# Shaping a nanobody against a stress-response A/B barrel domain-containing protein

The target, a stress-response A/B barrel domain-containing protein: MSTQTKEWILHSVIFTLKHEQGSAEEAQFLADGERILTSIPTVTNFQVYKQVSAKNNYRHGFAMEFANQADYDAYNEHPLHVQFVNERWALEVEAFLEIDYAK

The starting nanobody (VHH): EVQLVESGGGVVQPGGSLRLSCAASGFTFDEGLASWVRQAPGKGPEWVSSIDLKNGKTYYADSVKGRFTISRDNSKNTLYLQMNSLRPEDTALYYCAREYKEGGTVKNKSSQGTLVTVSS

Backbone model:
């Protein structure tokens, strides 16, 4: 019998918005994402980044940390996360790539 | 090429019903989020309903709960919105949006929209 559980998870996503670069709508999306997602109890160390590598065309990044898989699952199922995904992410994000890390 | 084609819009009296369809082509997609969005004249886009294509969970905006039903037919790669008890405030351009994967990236495609007008 062997059970392996990821304890720590760094959840990151790089994305491009449908909004014009530098627009008020772009700024509002980033601010709203930070405000809404940091209100979820299991989220720690939330970060908003500019993606600056010349090797891809994504423009933005969100990153956050979870203590374990259960906390990550609770985030995914949290009503505020579900609401943000349905009402904002699905409408305003053109493309994204999710990269999750564990140690 | 990924395409989304919607249909079913029109003019209807208050209290009436309409069924919208959104057919997808250019991919087979059994996971991700599929959504209906509406935009009333002079207003920004408003999310209406979503379905998770893998597990079938459905979500509704408070303004449409109990009146609208989202569904899908995976064999036809088609998303539906059954709209009952329509009200004048439901008047809007309705379009669908779907996630799809391309080269490891998740992308979002939207249709052009079909007009629903609710008036007496």
């Amino acid at each position: 019998m062997s059970t392996q559980t990821k304890e720590w998870i760094l959840h990151s996503v790089i994305f491009t918005l449908k909004h014009e670069q530098g627009s008020a709508e772009e700024a509002q999306f980033l601010a709203d994402g930070e405000r809404i997602l940091t209100s979820i109890p299991t989220v720690t160390n939330f970060q908003v980044y500019k993606q600056v590598s010349a090797k891809n065309n994504y423009r933005h990044g969100f990153a956050m940390e979870f203590a374990n898989q259960a906390d990550y699952d609770a985030y995914n199922e949290h009503p505020l996360h579900v609401q943000f995904v349905n009402e904002r992410w699905a409408l305003e994000v053109e493309a994204f790539l999710e990269i999750d890390y564990a140690k | 090429e990924v395409q989304l084609v919607e249909s079913g819009g029109g003019v209807v009296q208050p209290g009436g019903s309409l069924r919208l369809s959104c057919a997808a082509s250019g991919f087979t997609f059994d996971e991700g989020l599929a959504s209906w969005v509406r935009q009333a004249p002079g207003k920004g886009p408003e999310w209406v309903s979503s379905i998770d294509l893998k597990n079938g969970k459905t979500y509704y905006a408070d303004s449409v709960k109990g009146r609208f039903t989202i569904s899908r037919d995976n064999s036809k790669n088609t998303l539906y919105l059954q709209m009952n008890s329509l009200r004048p405030e439901d008047t809007a351009l309705y379009y669908c949006a779907r996630e799809y994967k391309e080269g490891g990236t998740v992308k979002n495609k939207s249709s052009q929209g079909t007009l629903v007008t609710v008036s007496s």

Numbering runs sequentially along each chain and follows no antibody scheme. All structures and outcomes come from computational predictions compared with one another, and none was measured.

The site has two parts. On a helical surface, binder V37 rests against target L91, binder W47 against target N86 and E87, and binder Y59 against target V82, while binder S50 hydrogen-bonds to target N86. Along a strand, binder V106 and N108, in the CDR3 region, pair their backbones with target F96 and E94. Nearby, binder T105 meets Y58 in a target loop.

Each variant makes one substitution in the parent, the best binder design so far.

## 1. K to Y at position 107

What happens when a flexible, charged side chain becomes aromatic? Predicted binding is stronger, and this variant becomes the parent. K107 only grazes target E94 and A95, whereas Y107 packs against A95. A flat ring probably covers alanine's methyl group better than a mobile lysine does.

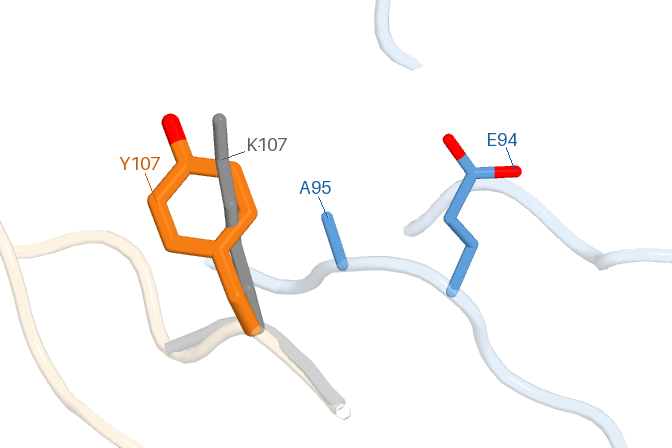
K to Y at position 107 beside target E94 and A95, with the old side chain gray, the new one orange and target residues blue. Dashes in these pictures mark polar contacts in a single prediction; some don't hold up in repeat predictions, and the text doesn't count them.

## 2. T to R at position 105

How does a long arginine fare in place of threonine? Predicted affinity falls sharply, so T105 stays. Threonine both touches target Y58 and hydrogen-bonds to it. Arginine keeps the packing without the bond, which suggests that the short hydroxyl-bearing side chain has a geometry arginine cannot copy.

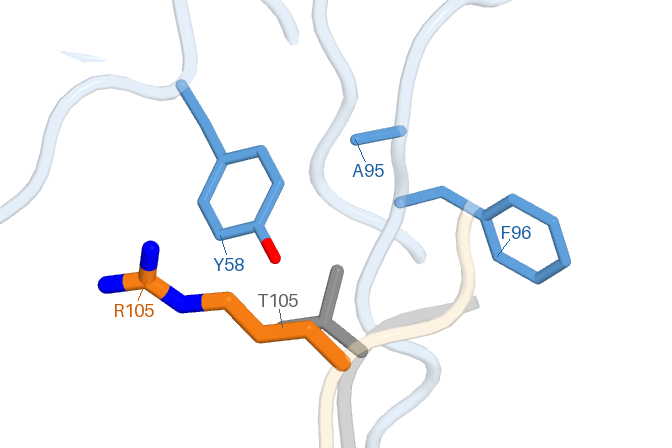
T to R at position 105, with target Y58, A95 and F96.

## 3. Y to F at position 59

Does this tyrosine's hydroxyl matter? Removing it is predicted to be tolerated, without a gain, and the parent stands. Either ring lies against target V82 and N86, so the hydroxyl appears to add little.

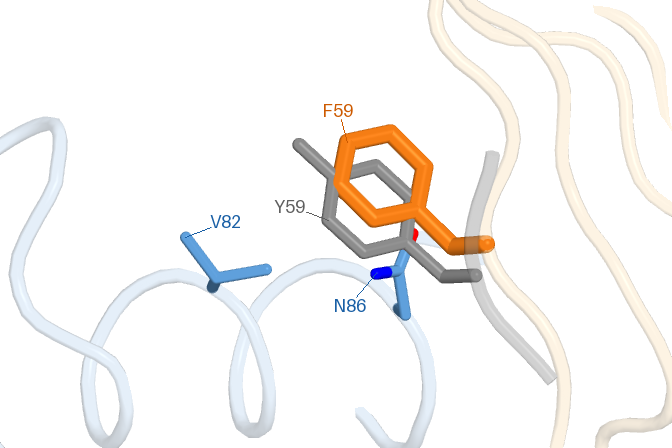
Y to F at position 59, with target V82 and N86.

## 4. Y to F at position 107

What about the same substitution in CDR3? Predicted binding is essentially unchanged, and Y107 is retained. Phenylalanine covers target A95 as tyrosine does, pointing to the ring as the useful part.

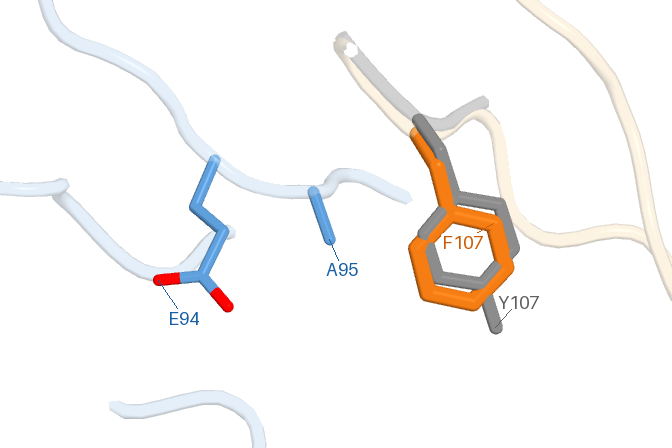
Y to F at position 107, near target E94 and A95.

## 5. N to P at position 108

What does proline do here? It is predicted to be severely damaging and is dropped. In the parent, N108 pairs its backbone with target E94 and bonds its side chain to the backbone of target A90. The variant cannot be placed reliably, so its contacts are unknown. Proline lacks a backbone NH and restricts the chain's shape, which could disrupt the pairing.

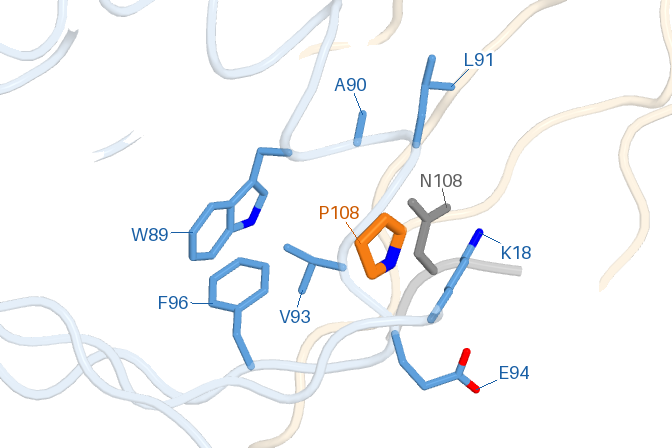
N to P at position 108, with target residues including A90, V93 and E94.

## 6. Y to H at position 107

Can a smaller, more polar ring stand in for tyrosine? Predicted affinity holds about level, leaving the parent in place. Histidine only brushes target E94 and A95, giving up tyrosine's closer packing. The contacts do not explain why this costs so little.

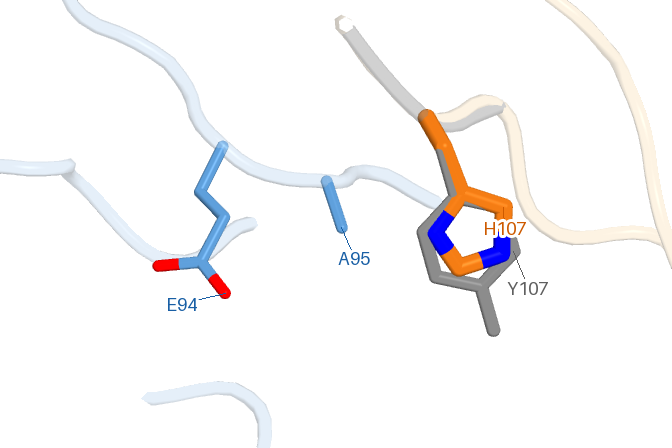
Y to H at position 107, beside target E94 and A95.

## 7. T to F at position 105

How does a hydrophobic ring compare with threonine? The variant is a poorer predicted binder and is set aside. F105 packs against target Y58 and also reaches L97, while binder E99 gains contact with target F96. The hydrogen bond to Y58 disappears, however, and the extra packing apparently cannot compensate.

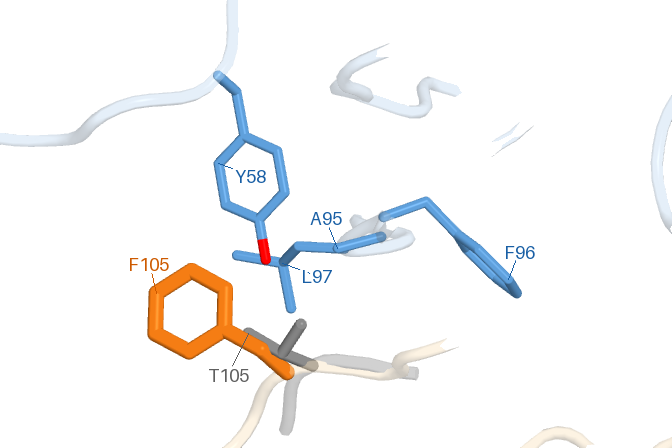
T to F at position 105, with target Y58, A95, F96 and L97.

## 8. Y to T at position 59

What if this ring gives way to a small polar side chain? Computed binding is much the same, so Y59 remains. Threonine trades packing against target V82 and N86 for a hydrogen bond to N86. The two arrangements seem to be of similar worth.

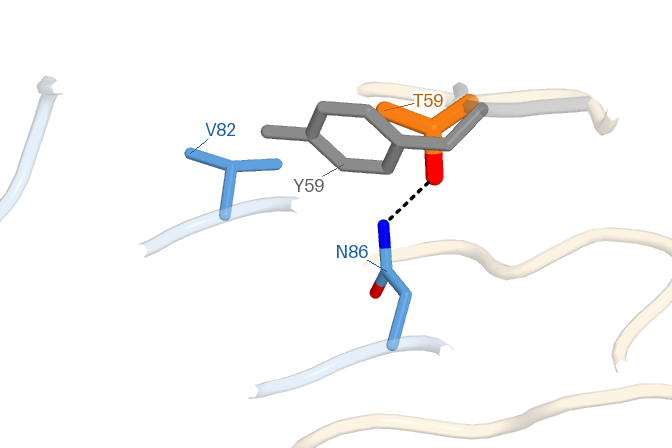
Y to T at position 59, near target V82 and N86.

## 9. E to L at position 99

Does swapping a charge for a hydrophobic group at the start of CDR3 make a difference? The substitution is computed to be neutral and is not kept. E99 hardly reaches target F96, while leucine settles against it. That contact alone is apparently too little to matter.

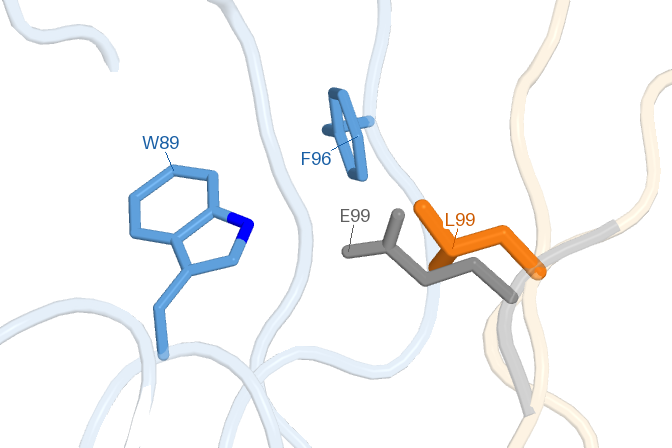
E to L at position 99, with target W89 and F96.

## 10. S to H at position 50

Can histidine take serine's place? Predicted binding is much weaker, and S50 stays. Both residues hydrogen-bond to target N86, and histidine also packs against it, so the contacts reveal no obvious loss. The larger ring may crowd a spot that suits a small hydroxyl.

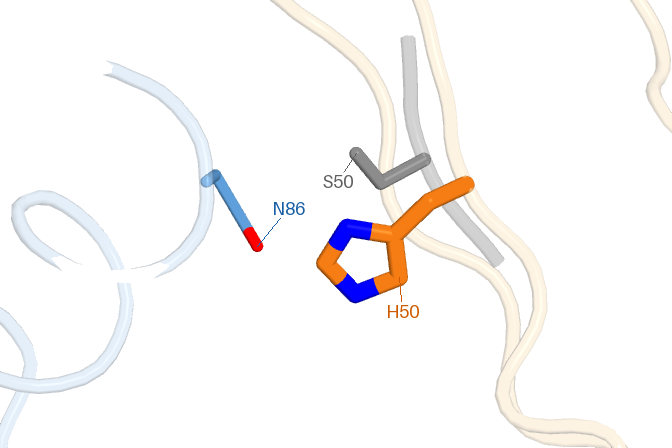
S to H at position 50, beside target N86.

## 11. G to N at position 104

What follows from giving this CDR3 glycine a side chain? Predicted affinity rises, and N104 joins Y107 in the new parent. Both glycine and asparagine merely skim target F96 and L97, so direct contacts do not account for the gain. One possibility is that asparagine steadies the loop's shape.

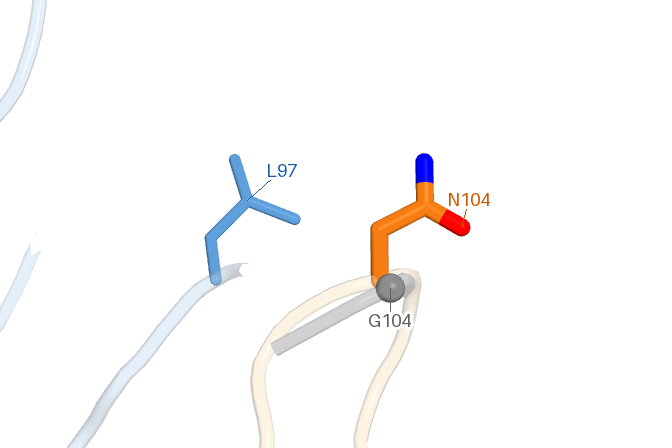
G to N at position 104, near target L97.

## 12. Y to A at position 107

Is a methyl group enough at this position? The substitution is computed to be unfavorable, so Y107 is kept. Alanine makes only glancing contact with target E94 and A95, where tyrosine covers A95. Since tyrosine, phenylalanine and histidine perform alike while lysine and alanine trail, a ring seems to be the preferred feature.

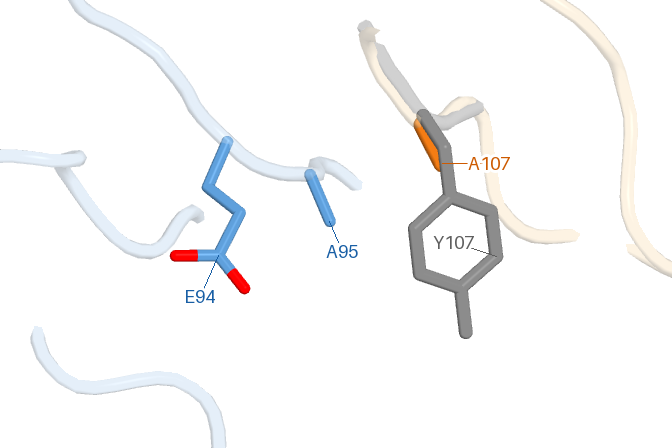
Y to A at position 107, with target E94 and A95.

## 13. V to Y at position 106

How does the neighboring position respond to extra bulk? Tyrosine is predicted to be tolerated but no better, and the parent keeps V106. Both residues pack against target F96 and share a backbone hydrogen bond with it. Binder N108 gains packing against target A90, to no evident benefit. Preserving the backbone pairing may matter more here than side-chain size.

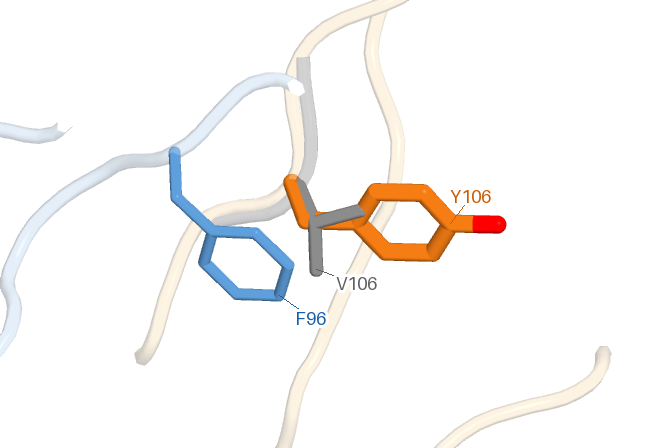
V to Y at position 106, beside target F96.

## 14. N to G at position 108

What happens when this asparagine's side chain is removed? Predicted binding is weaker, and the variant is dropped. Glycine preserves the backbone bond to target E94 but loses the side-chain bond, which in this parent goes to the backbone of target V93. The amide probably contributes in its own right, though glycine's flexibility could also carry a cost.

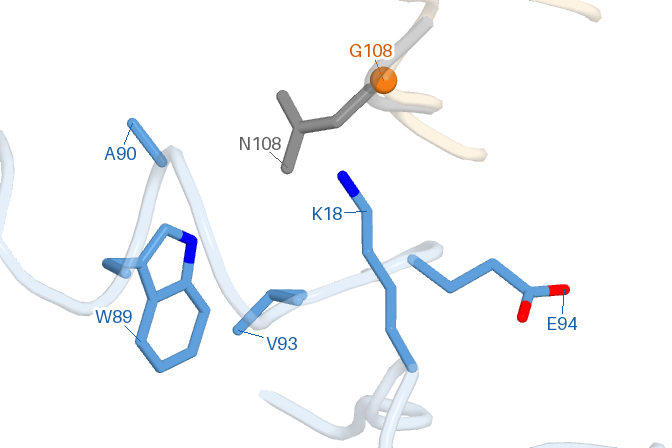
N to G at position 108, with target K18, W89, A90, V93 and E94.

## 15. E to W at position 99

How does the largest aromatic side chain fare in place of glutamate? It is predicted to be advantageous, and this variant becomes the parent. Where E99 scarcely meets target F96, W99 packs against target W89, A90, V93 and F96. Binder N108 also gains contact with target K18. The broad indole seems to span a hydrophobic patch between helix and strand, of which leucine engages only F96.

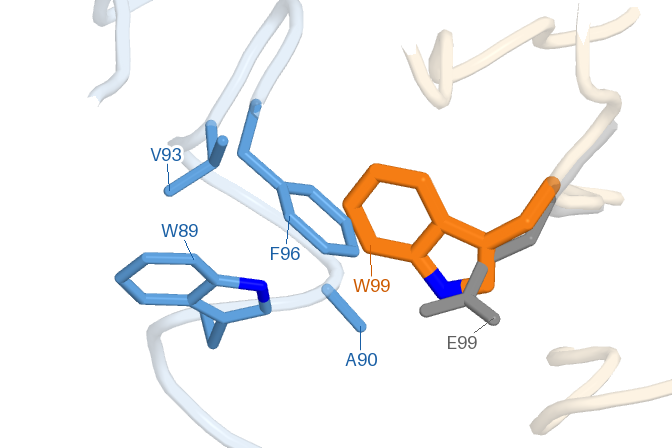
E to W at position 99, with target W89, A90, V93 and F96.

## 16. N to M at position 108

Would a nonpolar chain serve in place of the amide? The variant is a far poorer predicted binder, so N108 remains. Asparagine packs against target K18 and E94, bonds to the backbones of target A90 and V93, and pairs its own backbone with E94. Methionine exchanges all this for packing against A90, and binder W99 loses contact with target V93. The likely cause is that methionine cannot donate the hydrogen bonds that anchor this segment.

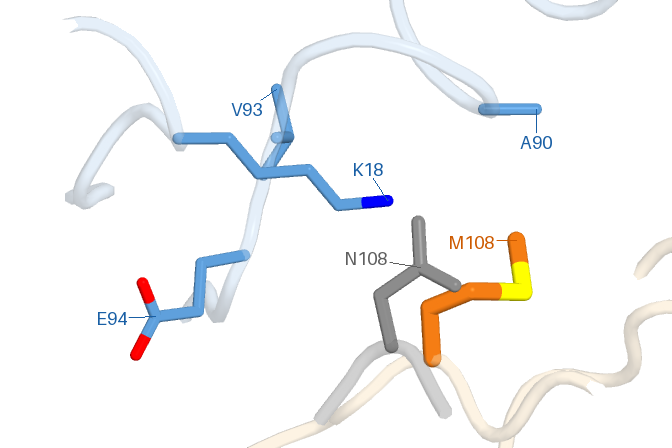
N to M at position 108, with target K18, A90, V93 and E94.

## 17. T to Y at position 105

Can a ring that carries a hydroxyl replace threonine? Predicted affinity falls, and the parent is unchanged. Like phenylalanine, tyrosine lies against target Y58 and L97 but lacks threonine's hydrogen bond to Y58. Every replacement tried here is larger and loses that bond, so size, bonding or both may be responsible.

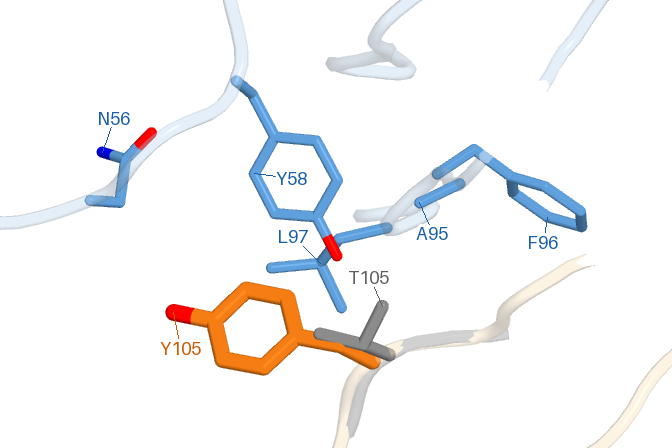
T to Y at position 105, with target N56, Y58, A95, F96 and L97.

## 18. L to H at position 33

What does a polar ring do in CDR1? Predicted binding stays about the same, and L33 is retained. Leucine sits at the fringe of target V85 and N86, while histidine forms a hydrogen bond to N86. That bond may only repay the cost of taking polar groups out of water.

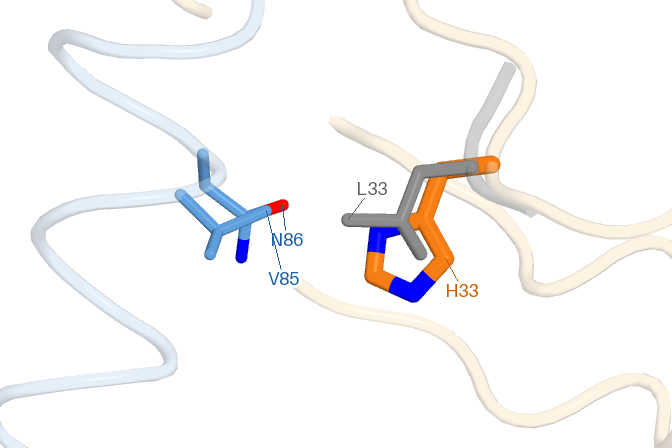
L to H at position 33, near target V85 and N86.

## The resulting design and what the target wants

The best design overall is variant 15, which carries K to Y at position 107, G to N at position 104 and E to W at position 99. Its predicted binding is far stronger than that of the starting nanobody, and its interface is modelled with confidence.

Its sequence is: EVQLVESGGGVVQPGGSLRLSCAASGFTFDEGLASWVRQAPGKGPEWVSSIDLKNGKTYYADSVKGRFTISRDNSKNTLYLQMNSLRPEDTALYYCARWYKEGNTVYNKSSQGTLVTVSS

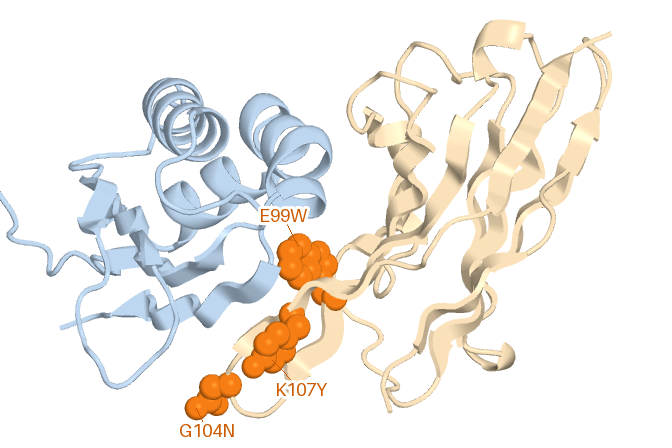
The whole final complex, with the target pale blue, the binder pale orange and the side chains that differ from the start as orange spheres.

Along the target's strand, the predictions favor backbone pairing from binder positions 106 and 108, supported by compact polar side chains. Binder N108 bonds to the target backbone at A90 and V93, and binder T105 bonds to target Y58. Position 106 accepts valine or tyrosine, position 107 prefers a ring beside target A95, and position 104 does better with asparagine than glycine, for reasons the contacts leave open.

Between strand and helix, the predictions favor tryptophan at binder position 99, covering target W89, A90, V93 and F96. On the helical surface, they favor a small serine at position 50 next to target N86, while positions 33 and 59 tolerate the alternatives tried. Binder V37 and W47 also pack here, but their preferences are untested.

The substitutions to avoid, according to these predictions, are bulky residues at position 105, histidine at position 50, and proline, glycine or methionine at position 108.